The target is a YbgC/FadM family acyl-CoA thioesterase from Pseudomonadota.

Target sequence: MTSNLSGIIKQKTHFFQIRVFYEDTDFTGIVYHANYLKFAERGRTNFLRLLDVNHSELISSNEPKYFVVYKMNSKFIGTSTIDDILEVRSNFKGIEGVRLKIDQDIFKGDKKIFSANIEFALLDKNAKPIKFPDDMKLKIKKYLN

Starting binder sequence: MRRFRIDVFRRDPDTGRLVPILRYFVDVDPDDPSRPSVTASAADGAVEITHDADGLDPTLYNPGTYEVYVPGDDEPAVIITVTEEPERR

Backbone model:
Amino acid sequence: MTSNLSGIIKQKTHFFQIRVFYEDTDFTGIVYHANYLKFAERGRTNFLRLLDVNHSELISSNEPKYFVVYKMNSKFIGTSTIDDILEVRSNFKGIEGVRLKIDQDIFKGDKKIFSANIEFALLDKNAKPIKFPDDMKLKIKKYLN
Amino acid sequence: MRRFRIDVFRRDPDTGRLVPILRYFVDVDPDDPSRPSVTASAADGAVEITHDADGLDPTLYNPGTYEVYVPGDDEPAVIITVTEEPERR
Repeated sequence: MTSNLSGIIKQKTHFFQIRVFYEDTDFTGIVYHANYLKFAERGRTNFLRLLDVNHSELISSNEPKYFVVYKMNSKFIGTSTIDDILEVRSNFKGIEGVRLKIDQDIFKGDKKIFSANIEFALLDKNAKPIKFPDDMKLKIKKYLN
Repeated sequence: MRRFRIDVFRRDPDTGRLVPILRYFVDVDPDDPSRPSVTASAADGAVEITHDADGLDPTLYNPGTYEVYVPGDDEPAVIITVTEEPERR
């Protein structure tokens, strides 16, 4: 069951809306570049949640597991300001060994203003990379695009 | 101790070439990751300034490439690369 809080999935793409607040902007009135990275993070965390992959459950399990960004290539293409409604669009691209790849774009209306290619890893409590559990891989593979 | 190297390049408007303008390092103690230190220098290495950067957002030094565009341009105006350096003893 999808909800508006966690966005929606259509044809293997996850869509998540964010309204820009003053706290997201700098003294010039536009969104500070690093905050697009935070918007992207909210999107992909909610995508995983819709697949029943919850960070809080992974952390609290008998064998705690932590998602981390291993690598991120980002493009800051356009700008946004207070009250703009942005849409984070996320697509899983691959899951191999200890890496999960996701592409994310952020749109303002029809304009792409941010783009990123991201590699995730899953770490154990000792900060060591681990293989993704088989059930998690099956969930994510259904949405590879 | 983990060290991240950040290189900043700006596109020269006269030549169209990317020119290095800034290099800095973020040093993170794994035992106290909330208190990194930052060492910044001009690209030519002439001046180095080190300071504590308590609360620095870790997303600012994820390894990778970050490109900043002037809207409408096909090529980035600024490129930032972040590389984690091999651990020193």

All structures and binding changes described here are computed predictions, not measurements.

The first step is Tyr69Phe, in the binder's fifth strand. The tyrosine rests against target Lys75 and Ile77, and its backbone hydrogen-bonds to that of target Phe76. The predicted effect is neutral, and the starting design remains the incumbent. The variant cannot be placed on the target with confidence, so what the ring does without its hydroxyl is unclear.

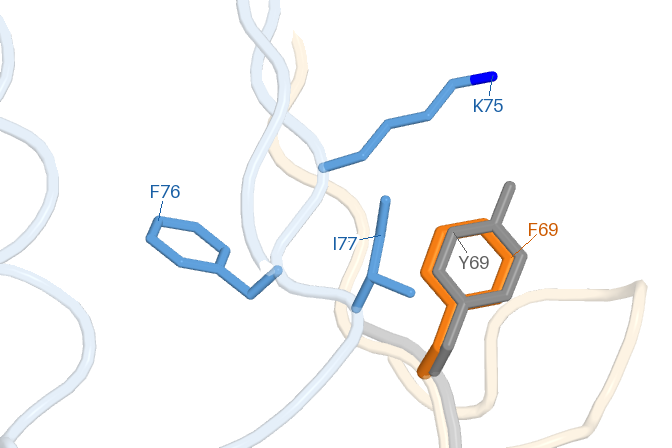
Tyr69Phe beside target Lys75, Phe76 and Ile77, with the old side chain in gray, the new one in orange and target residues in blue. Dashes in these pictures mark polar contacts in a single prediction; the text counts only contacts that most of the models share.

Next, Val68Phe changes the neighboring binder residue, a valine that contacts His33 in a target helix. Here the predicted effect is positive, and the variant becomes the incumbent. Phe68 keeps the contact with His33 and also reaches target Phe76. The larger ring probably fills space between these two aromatic side chains that valine is too short to span.

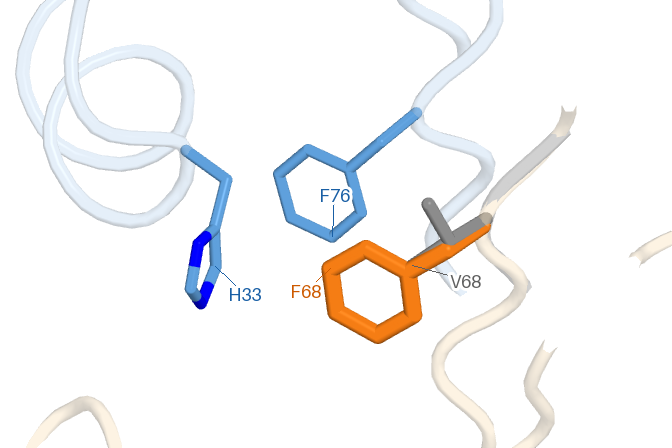
Val68Phe with target His33 and Phe76.

Thr59Phe, in the binder's helix, is then combined with Tyr66His in the fifth strand. Thr59 only grazes target Leu37, while Tyr66 lies against target Ser74 and Phe76. The predicted effect is strongly negative, and the pair is discarded. No reliable pose emerges, so there are no new contacts to explain the loss, and neither swap can be blamed individually.

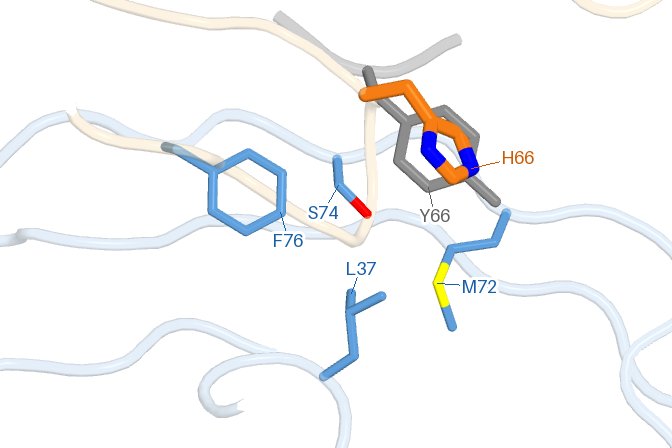
Tyr66His laid onto the incumbent's pose, near target Leu37, Met72, Ser74 and Phe76.

Tyr66His appears again, now with Glu48Arg in the fourth strand and Gly55Ala in the helix. Of the three original residues, only Tyr66 has steady target contacts, with Ser74 and Phe76. The predicted effect is positive, and all three swaps enter the incumbent. His66 sits against target Met72 and hydrogen-bonds to Ser74, Ala55 brushes target Tyr32, and Arg48 finds no steady partner. Binder Leu60 and Tyr61 gain contacts with target Tyr32 and Phe76 respectively, while the salt bridge from binder Asp57 to target Lys38 disappears. A compact, polar ring may suit the serine, and alanine may steady the helix, but the credit cannot be divided.

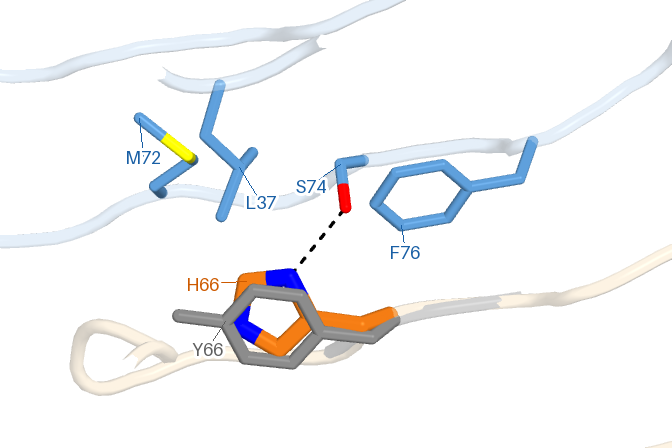
Tyr66His with target Leu37, Met72, Ser74 and Phe76.

Glu67Arg reverses a charge in the binder's fifth strand. The glutamate lies alongside target Lys75 and shares backbone hydrogen bonds with target Ser74 and Phe76. This swap has a negative predicted effect and is dropped. Arg67 preserves those contacts, but binder Leu60 loses target Tyr32 and Ala34, and binder Tyr61 loses Phe76. A positive charge is plausibly a poorer neighbor for the lysine, although that does not directly account for the losses along the binder's helix.

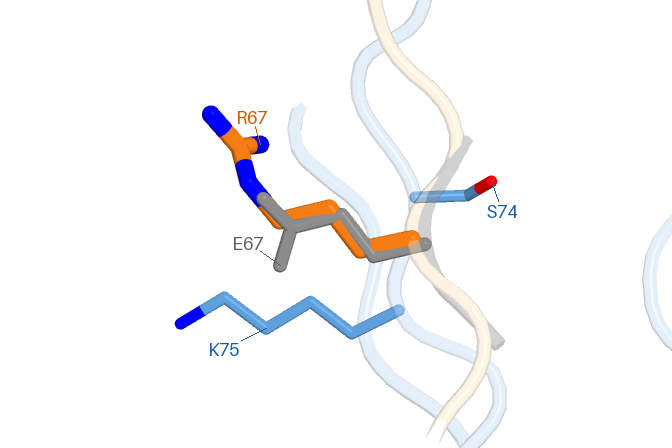
Glu67Arg beside target Ser74 and Lys75.

The following step pairs Thr65Asn with Tyr69Ser. Binder Thr65 hydrogen-bonds to target Asn73 and pairs its backbone with Ser74, while binder Tyr69 pairs with Phe76 and leans on Lys75 and Ile77. The predicted effect is sharply negative, leaving the incumbent in place. The variant has no dependable pose. Asparagine favors strands less than threonine does, and serine offers little of a ring's surface, so either could weaken the pairing between the two proteins' strands.

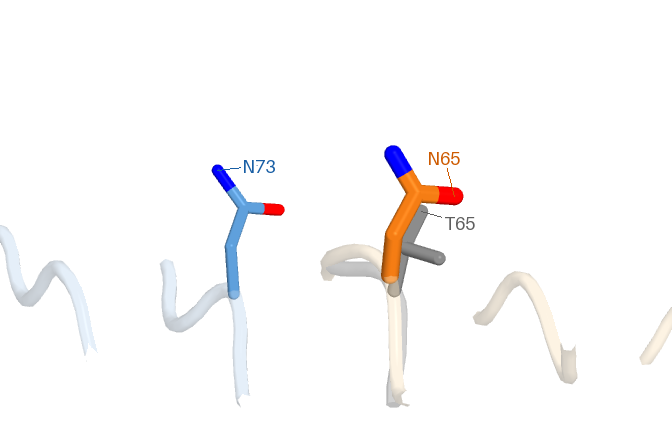
Thr65Asn next to target Asn73.

Pro63Tyr, His66Phe and Tyr69Val come together. In the loop before the binder's fifth strand, Pro63 makes a backbone hydrogen bond with target Met72. His66 contacts Met72 and Ser74, and Tyr69 contacts Lys75, Phe76 and Ile77. For this trio the predicted effect is strongly negative, and none is kept. With the binder's placement uncertain, the cause is open: the swaps remove a loop-stiffening proline, a hydrogen-bonding side chain and a broad ring all at once.

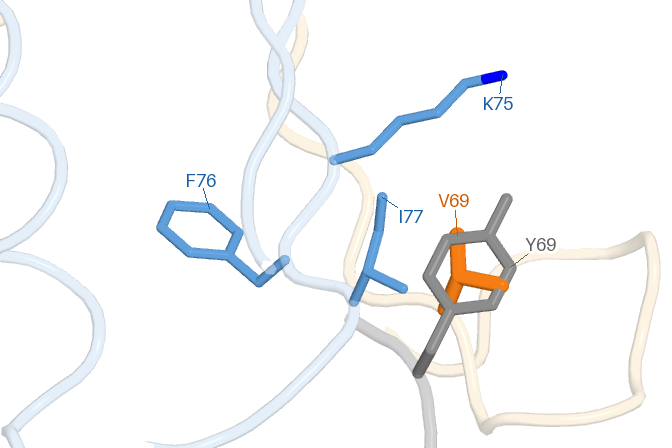
Tyr69Val near target Lys75, Phe76 and Ile77.

Asp54Trp alters a residue in the binder's helix that touches target Tyr32 and forms a hydrogen bond to it involving the backbone. The predicted effect is negligible, so the incumbent stands. Trp54 retains the hydrogen bond but not the packing. Binder Leu60 trades Tyr32 for target Leu37, Asn62 gains target Met72, and Tyr61 loses target Phe76. The gains and losses appear to cancel.

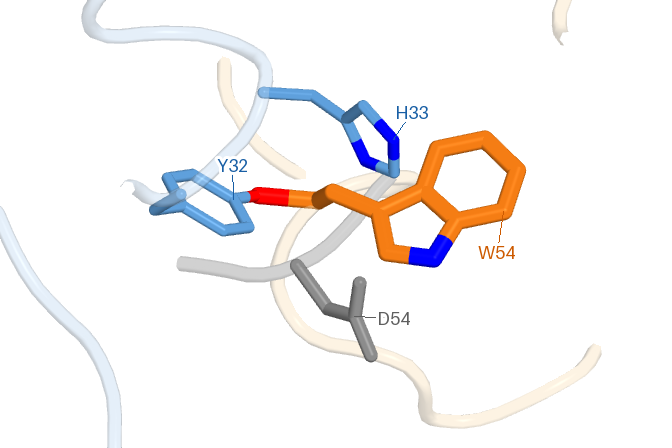
Asp54Trp with target Tyr32 and His33.

Glu67Asp and Tyr69Gln change the two binder residues that flank target Lys75 and share backbone hydrogen bonds with Phe76. Glu67 also pairs with Ser74, and Tyr69 touches Ile77. A large negative effect is predicted, and the variant is set aside. Its pose is too uncertain to read. Aspartate keeps the charge but is shorter and less suited to a strand, while glutamine lacks a flat aromatic face, and either difference may matter.

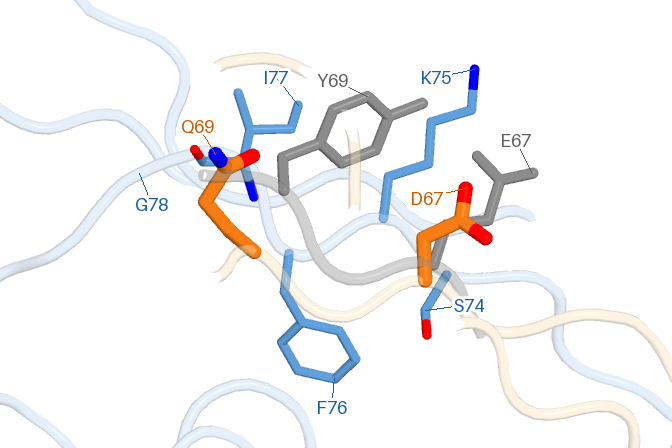
Tyr69Gln and Glu67Asp laid onto the incumbent's pose, along target Ser74 to Gly78.

Ala53His and Leu60Tyr, both in the binder's helix, are tried with Glu67Thr. Ala53 has no steady partner, Leu60 nestles against target Tyr32 and Ala34, and Glu67 lies by target Lys75 while pairing with Ser74 and Phe76. The predicted effect is negative, and the incumbent is unchanged. His53 makes no lasting contact, and Tyr60 exchanges the leucine's packing for a hydrogen bond to target His33. Thr67 keeps the backbone bonds but no longer rests on Lys75, and binder Tyr61 loses Phe76. One reading is that the new hydrogen bond does not repay the lost packing.

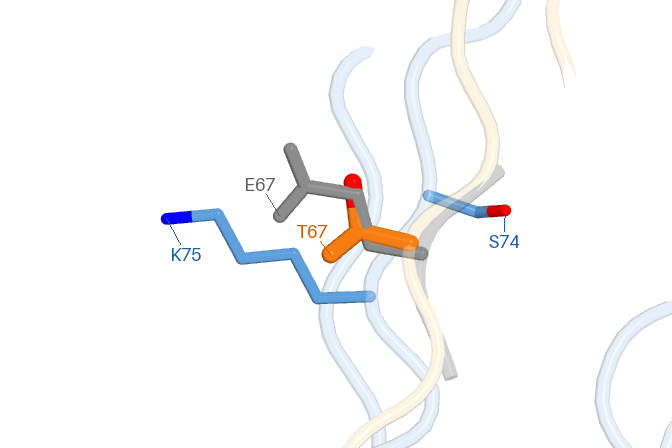
Glu67Thr beside target Ser74 and Lys75.

Another step in the binder's helix combines Ala53Leu with Tyr61Phe. The alanine has no regular contact with the target, whereas the tyrosine sits against target Leu37 and Phe76. The predicted effect is essentially nil, and neither swap is adopted. Leu53 gains no partner, Phe61 holds only Phe76, and binder Leu60 lets go of target Tyr32 and Ala34. These particular helix contacts therefore seem dispensable, at least in this combination.

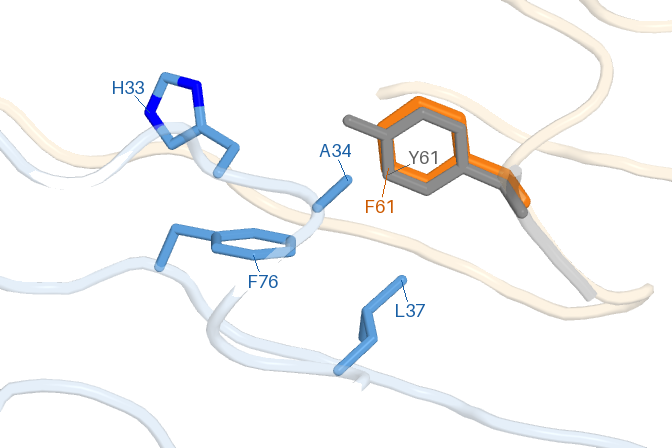
Tyr61Phe with target His33, Ala34, Leu37 and Phe76.

Asp57Ile is next, together with Gly64Tyr. In the binder's helix, Asp57 now only skims target Tyr32, and at the start of the fifth strand Gly64 lightly meets target Lys71, Met72 and Asn73. The predicted effect is heavily negative, and both are rejected. No trustworthy pose is obtained. A tyrosine may not fit where glycine lets the chains approach closely, though a contribution from Asp57Ile cannot be excluded.

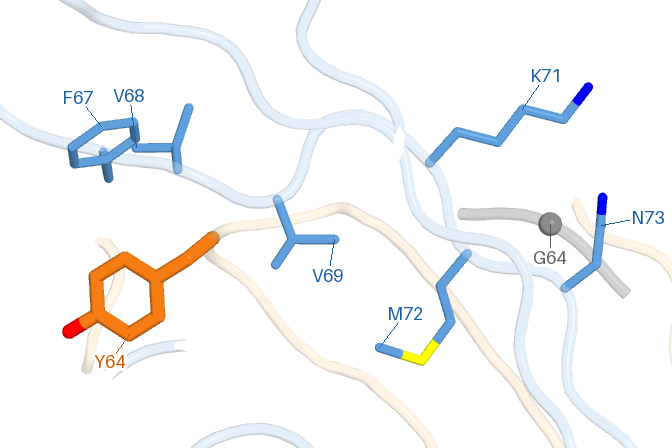
Gly64Tyr laid onto the incumbent's pose, with target residues including Val69, Lys71, Met72 and Asn73.

Thr59Phe returns, this time with Tyr61Asp. In the incumbent, binder Thr59 has no steady target contact, and Tyr61 covers target Leu37 and Phe76. The predicted effect is positive, making this variant the new incumbent. The pose shifts so that Phe59 lies against target Ala34, Leu37 and Phe76, while Asp61 just reaches target Val69. Binder Pro58 gains Ala34 and Leu37, and Asn62 gains Met72. Meanwhile Leu60 loses Tyr32 and Ala34, and Tyr69 loses Ile77. Phe59 seems to take over the hydrophobic patch from Tyr61. Competition between the two rings could explain why Thr59Phe fared badly earlier, when Tyr61 was still present, but the designs differ elsewhere too.

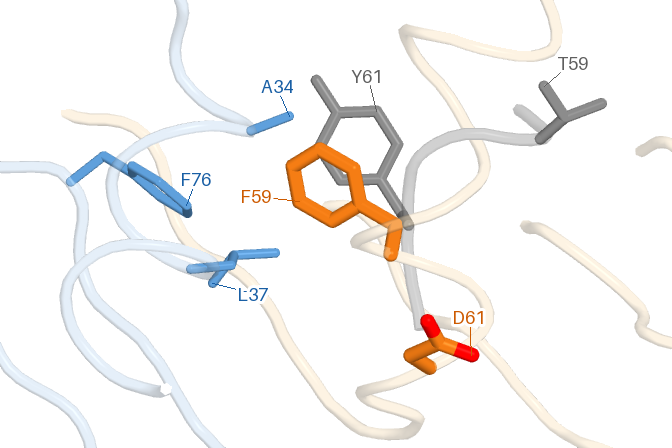
Tyr61Asp and Thr59Phe, with the old binder laid onto the new pose, beside target Ala34, Leu37 and Phe76.

Val78Ile, in the binder's sixth strand, and Glu87Pro, near its C-terminus, replace residues with no steady target contact. Their predicted effect is neutral, and they are not carried forward. The new residues make no lasting contact either, which probably explains the lack of change.

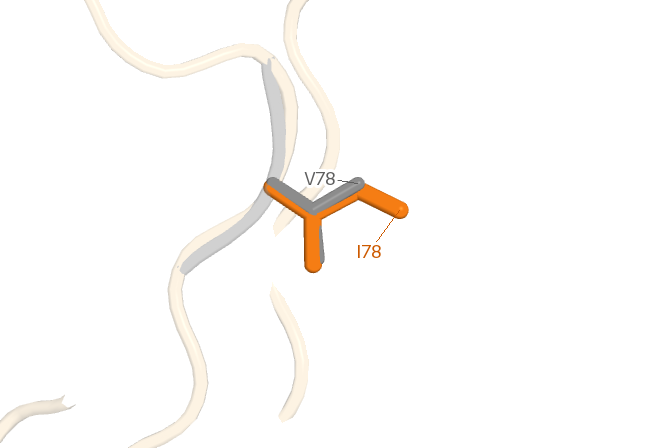
Val78Ile, with no target residue close enough to be drawn.

Tyr69His is then paired with Pro71Phe. Binder Tyr69 still rests on target Lys75 and pairs with Phe76, while Pro71, in the following loop, grazes target Ile77. The predicted effect is strongly negative, so the incumbent holds. The variant's position on the target is unresolved. Histidine may cover the lysine's hydrocarbon stem less well than tyrosine, or losing the proline may loosen the loop.

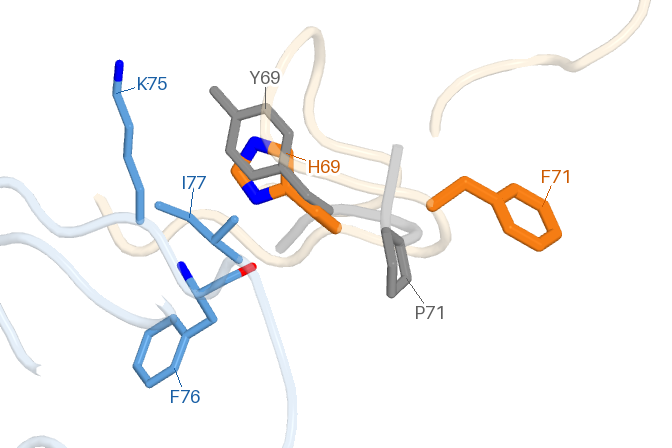
Tyr69His and Pro71Phe laid onto the incumbent's pose, near target Lys75, Phe76 and Ile77.

Gly64Tyr and Tyr69Arg alter opposite ends of the binder's fifth strand. The glycine lightly touches target Lys71, Met72 and Asn73, and the tyrosine contacts Lys75 and Phe76. Together they have a large negative predicted effect and are discarded. Again there is no credible pose. Arginine would put a positive charge beside Lys75, but Gly64Tyr has already appeared in one large loss and could be sufficient by itself.

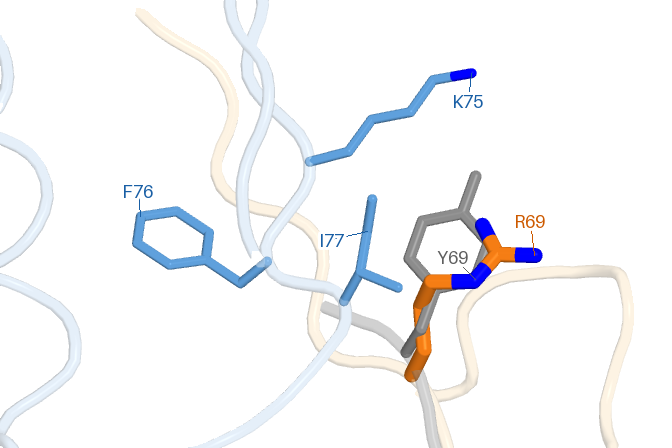
Tyr69Arg laid onto the incumbent's pose, near target Lys75, Phe76 and Ile77.

His51Leu, in the binder's fourth strand, is combined with Pro58Ala in its helix. His51 has no steady partner, whereas Pro58 presses against target Ala34, Leu37 and Lys38. The predicted effect is positive, and both swaps join the incumbent. Leu51 makes no regular target contact and Ala58 only brushes the proline's former partners, but binder Arg48 gains a hydrogen bond to target His33 involving the backbone. Removing the proline may let the helix settle more favorably, although the contacts explain the gain only in part and neither swap is tested alone.

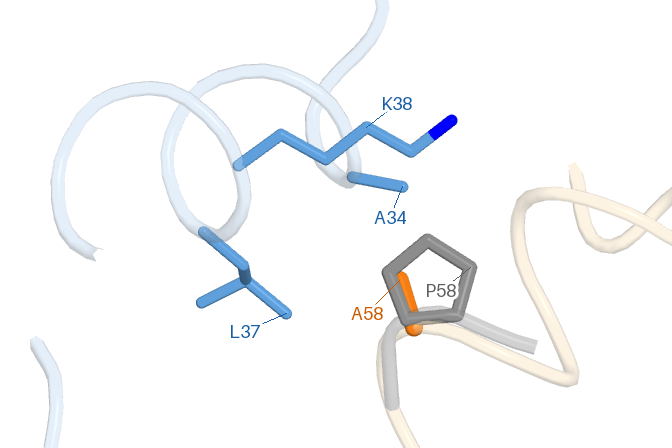
Pro58Ala with target Ala34, Leu37 and Lys38.

Arg3His, Val8Ile and Tyr24Glu fall in the binder's first two strands, where none of the original residues steadily touches the target. The predicted effect is neutral, and the incumbent is retained. The replacements also stay out of contact, suggesting that these positions have little bearing on the interface.

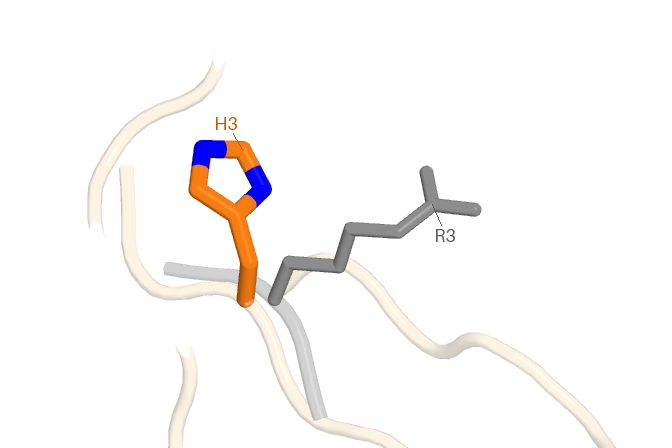
Arg3His, with no target residue near enough to be drawn.

The best design overall is thus the incumbent carrying Glu48Arg, His51Leu, Gly55Ala, Pro58Ala, Thr59Phe, Tyr61Asp, Tyr66His and Val68Phe. It is predicted to bind far better than the starting design, and its interface is modelled with confidence.

Final binder sequence: MRRFRIDVFRRDPDTGRLVPILRYFVDVDPDDPSRPSVTASAADGAVRITLDADALDAFLDNPGTHEFYVPGDDEPAVIITVTEEPERR

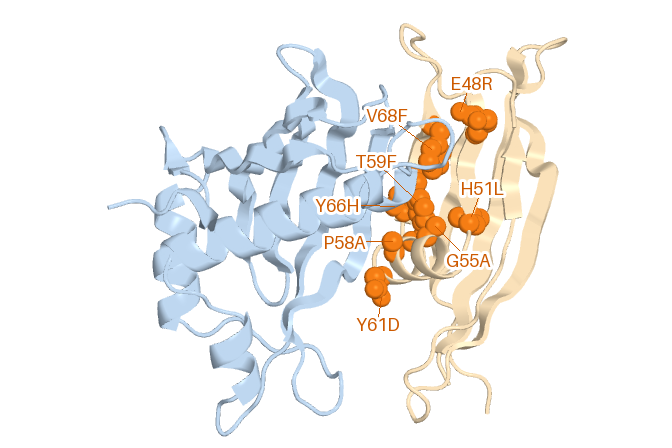
The final complex, with the target in pale blue, the binder in pale orange and side chains that differ from the start as orange spheres.

The predictions favor a binder that lays a strand along target Met72 to Phe76, held by backbone hydrogen bonds from binder positions 63, 65, 67 and 69. On this strand they favor threonine at 65 by target Asn73, histidine at 66 by Met72 and Ser74, and glutamate at 67 and an aromatic ring at 69 beside Lys75. They also favor covering the adjoining patch of target His33, Ala34, Leu37 and Phe76 with aromatic side chains. Phenylalanine at binder position 68 is the only gain traced to a single swap, and phenylalanine at 59 helps when accompanied by aspartate at 61. Binder Asn62 against Met72 and Arg48 bonded to His33 complete the interface, while the original salt bridge to Lys38 appears dispensable.

The predictions argue against a positive charge at binder position 67. With less certainty, because the swaps came in groups, they also disfavor shortening that glutamate, replacing Thr65 or the prolines at 63 and 71, putting a bulky residue at Gly64, and giving position 69 anything other than tyrosine or phenylalanine. Steps confined to positions away from the interface offer no predicted benefit.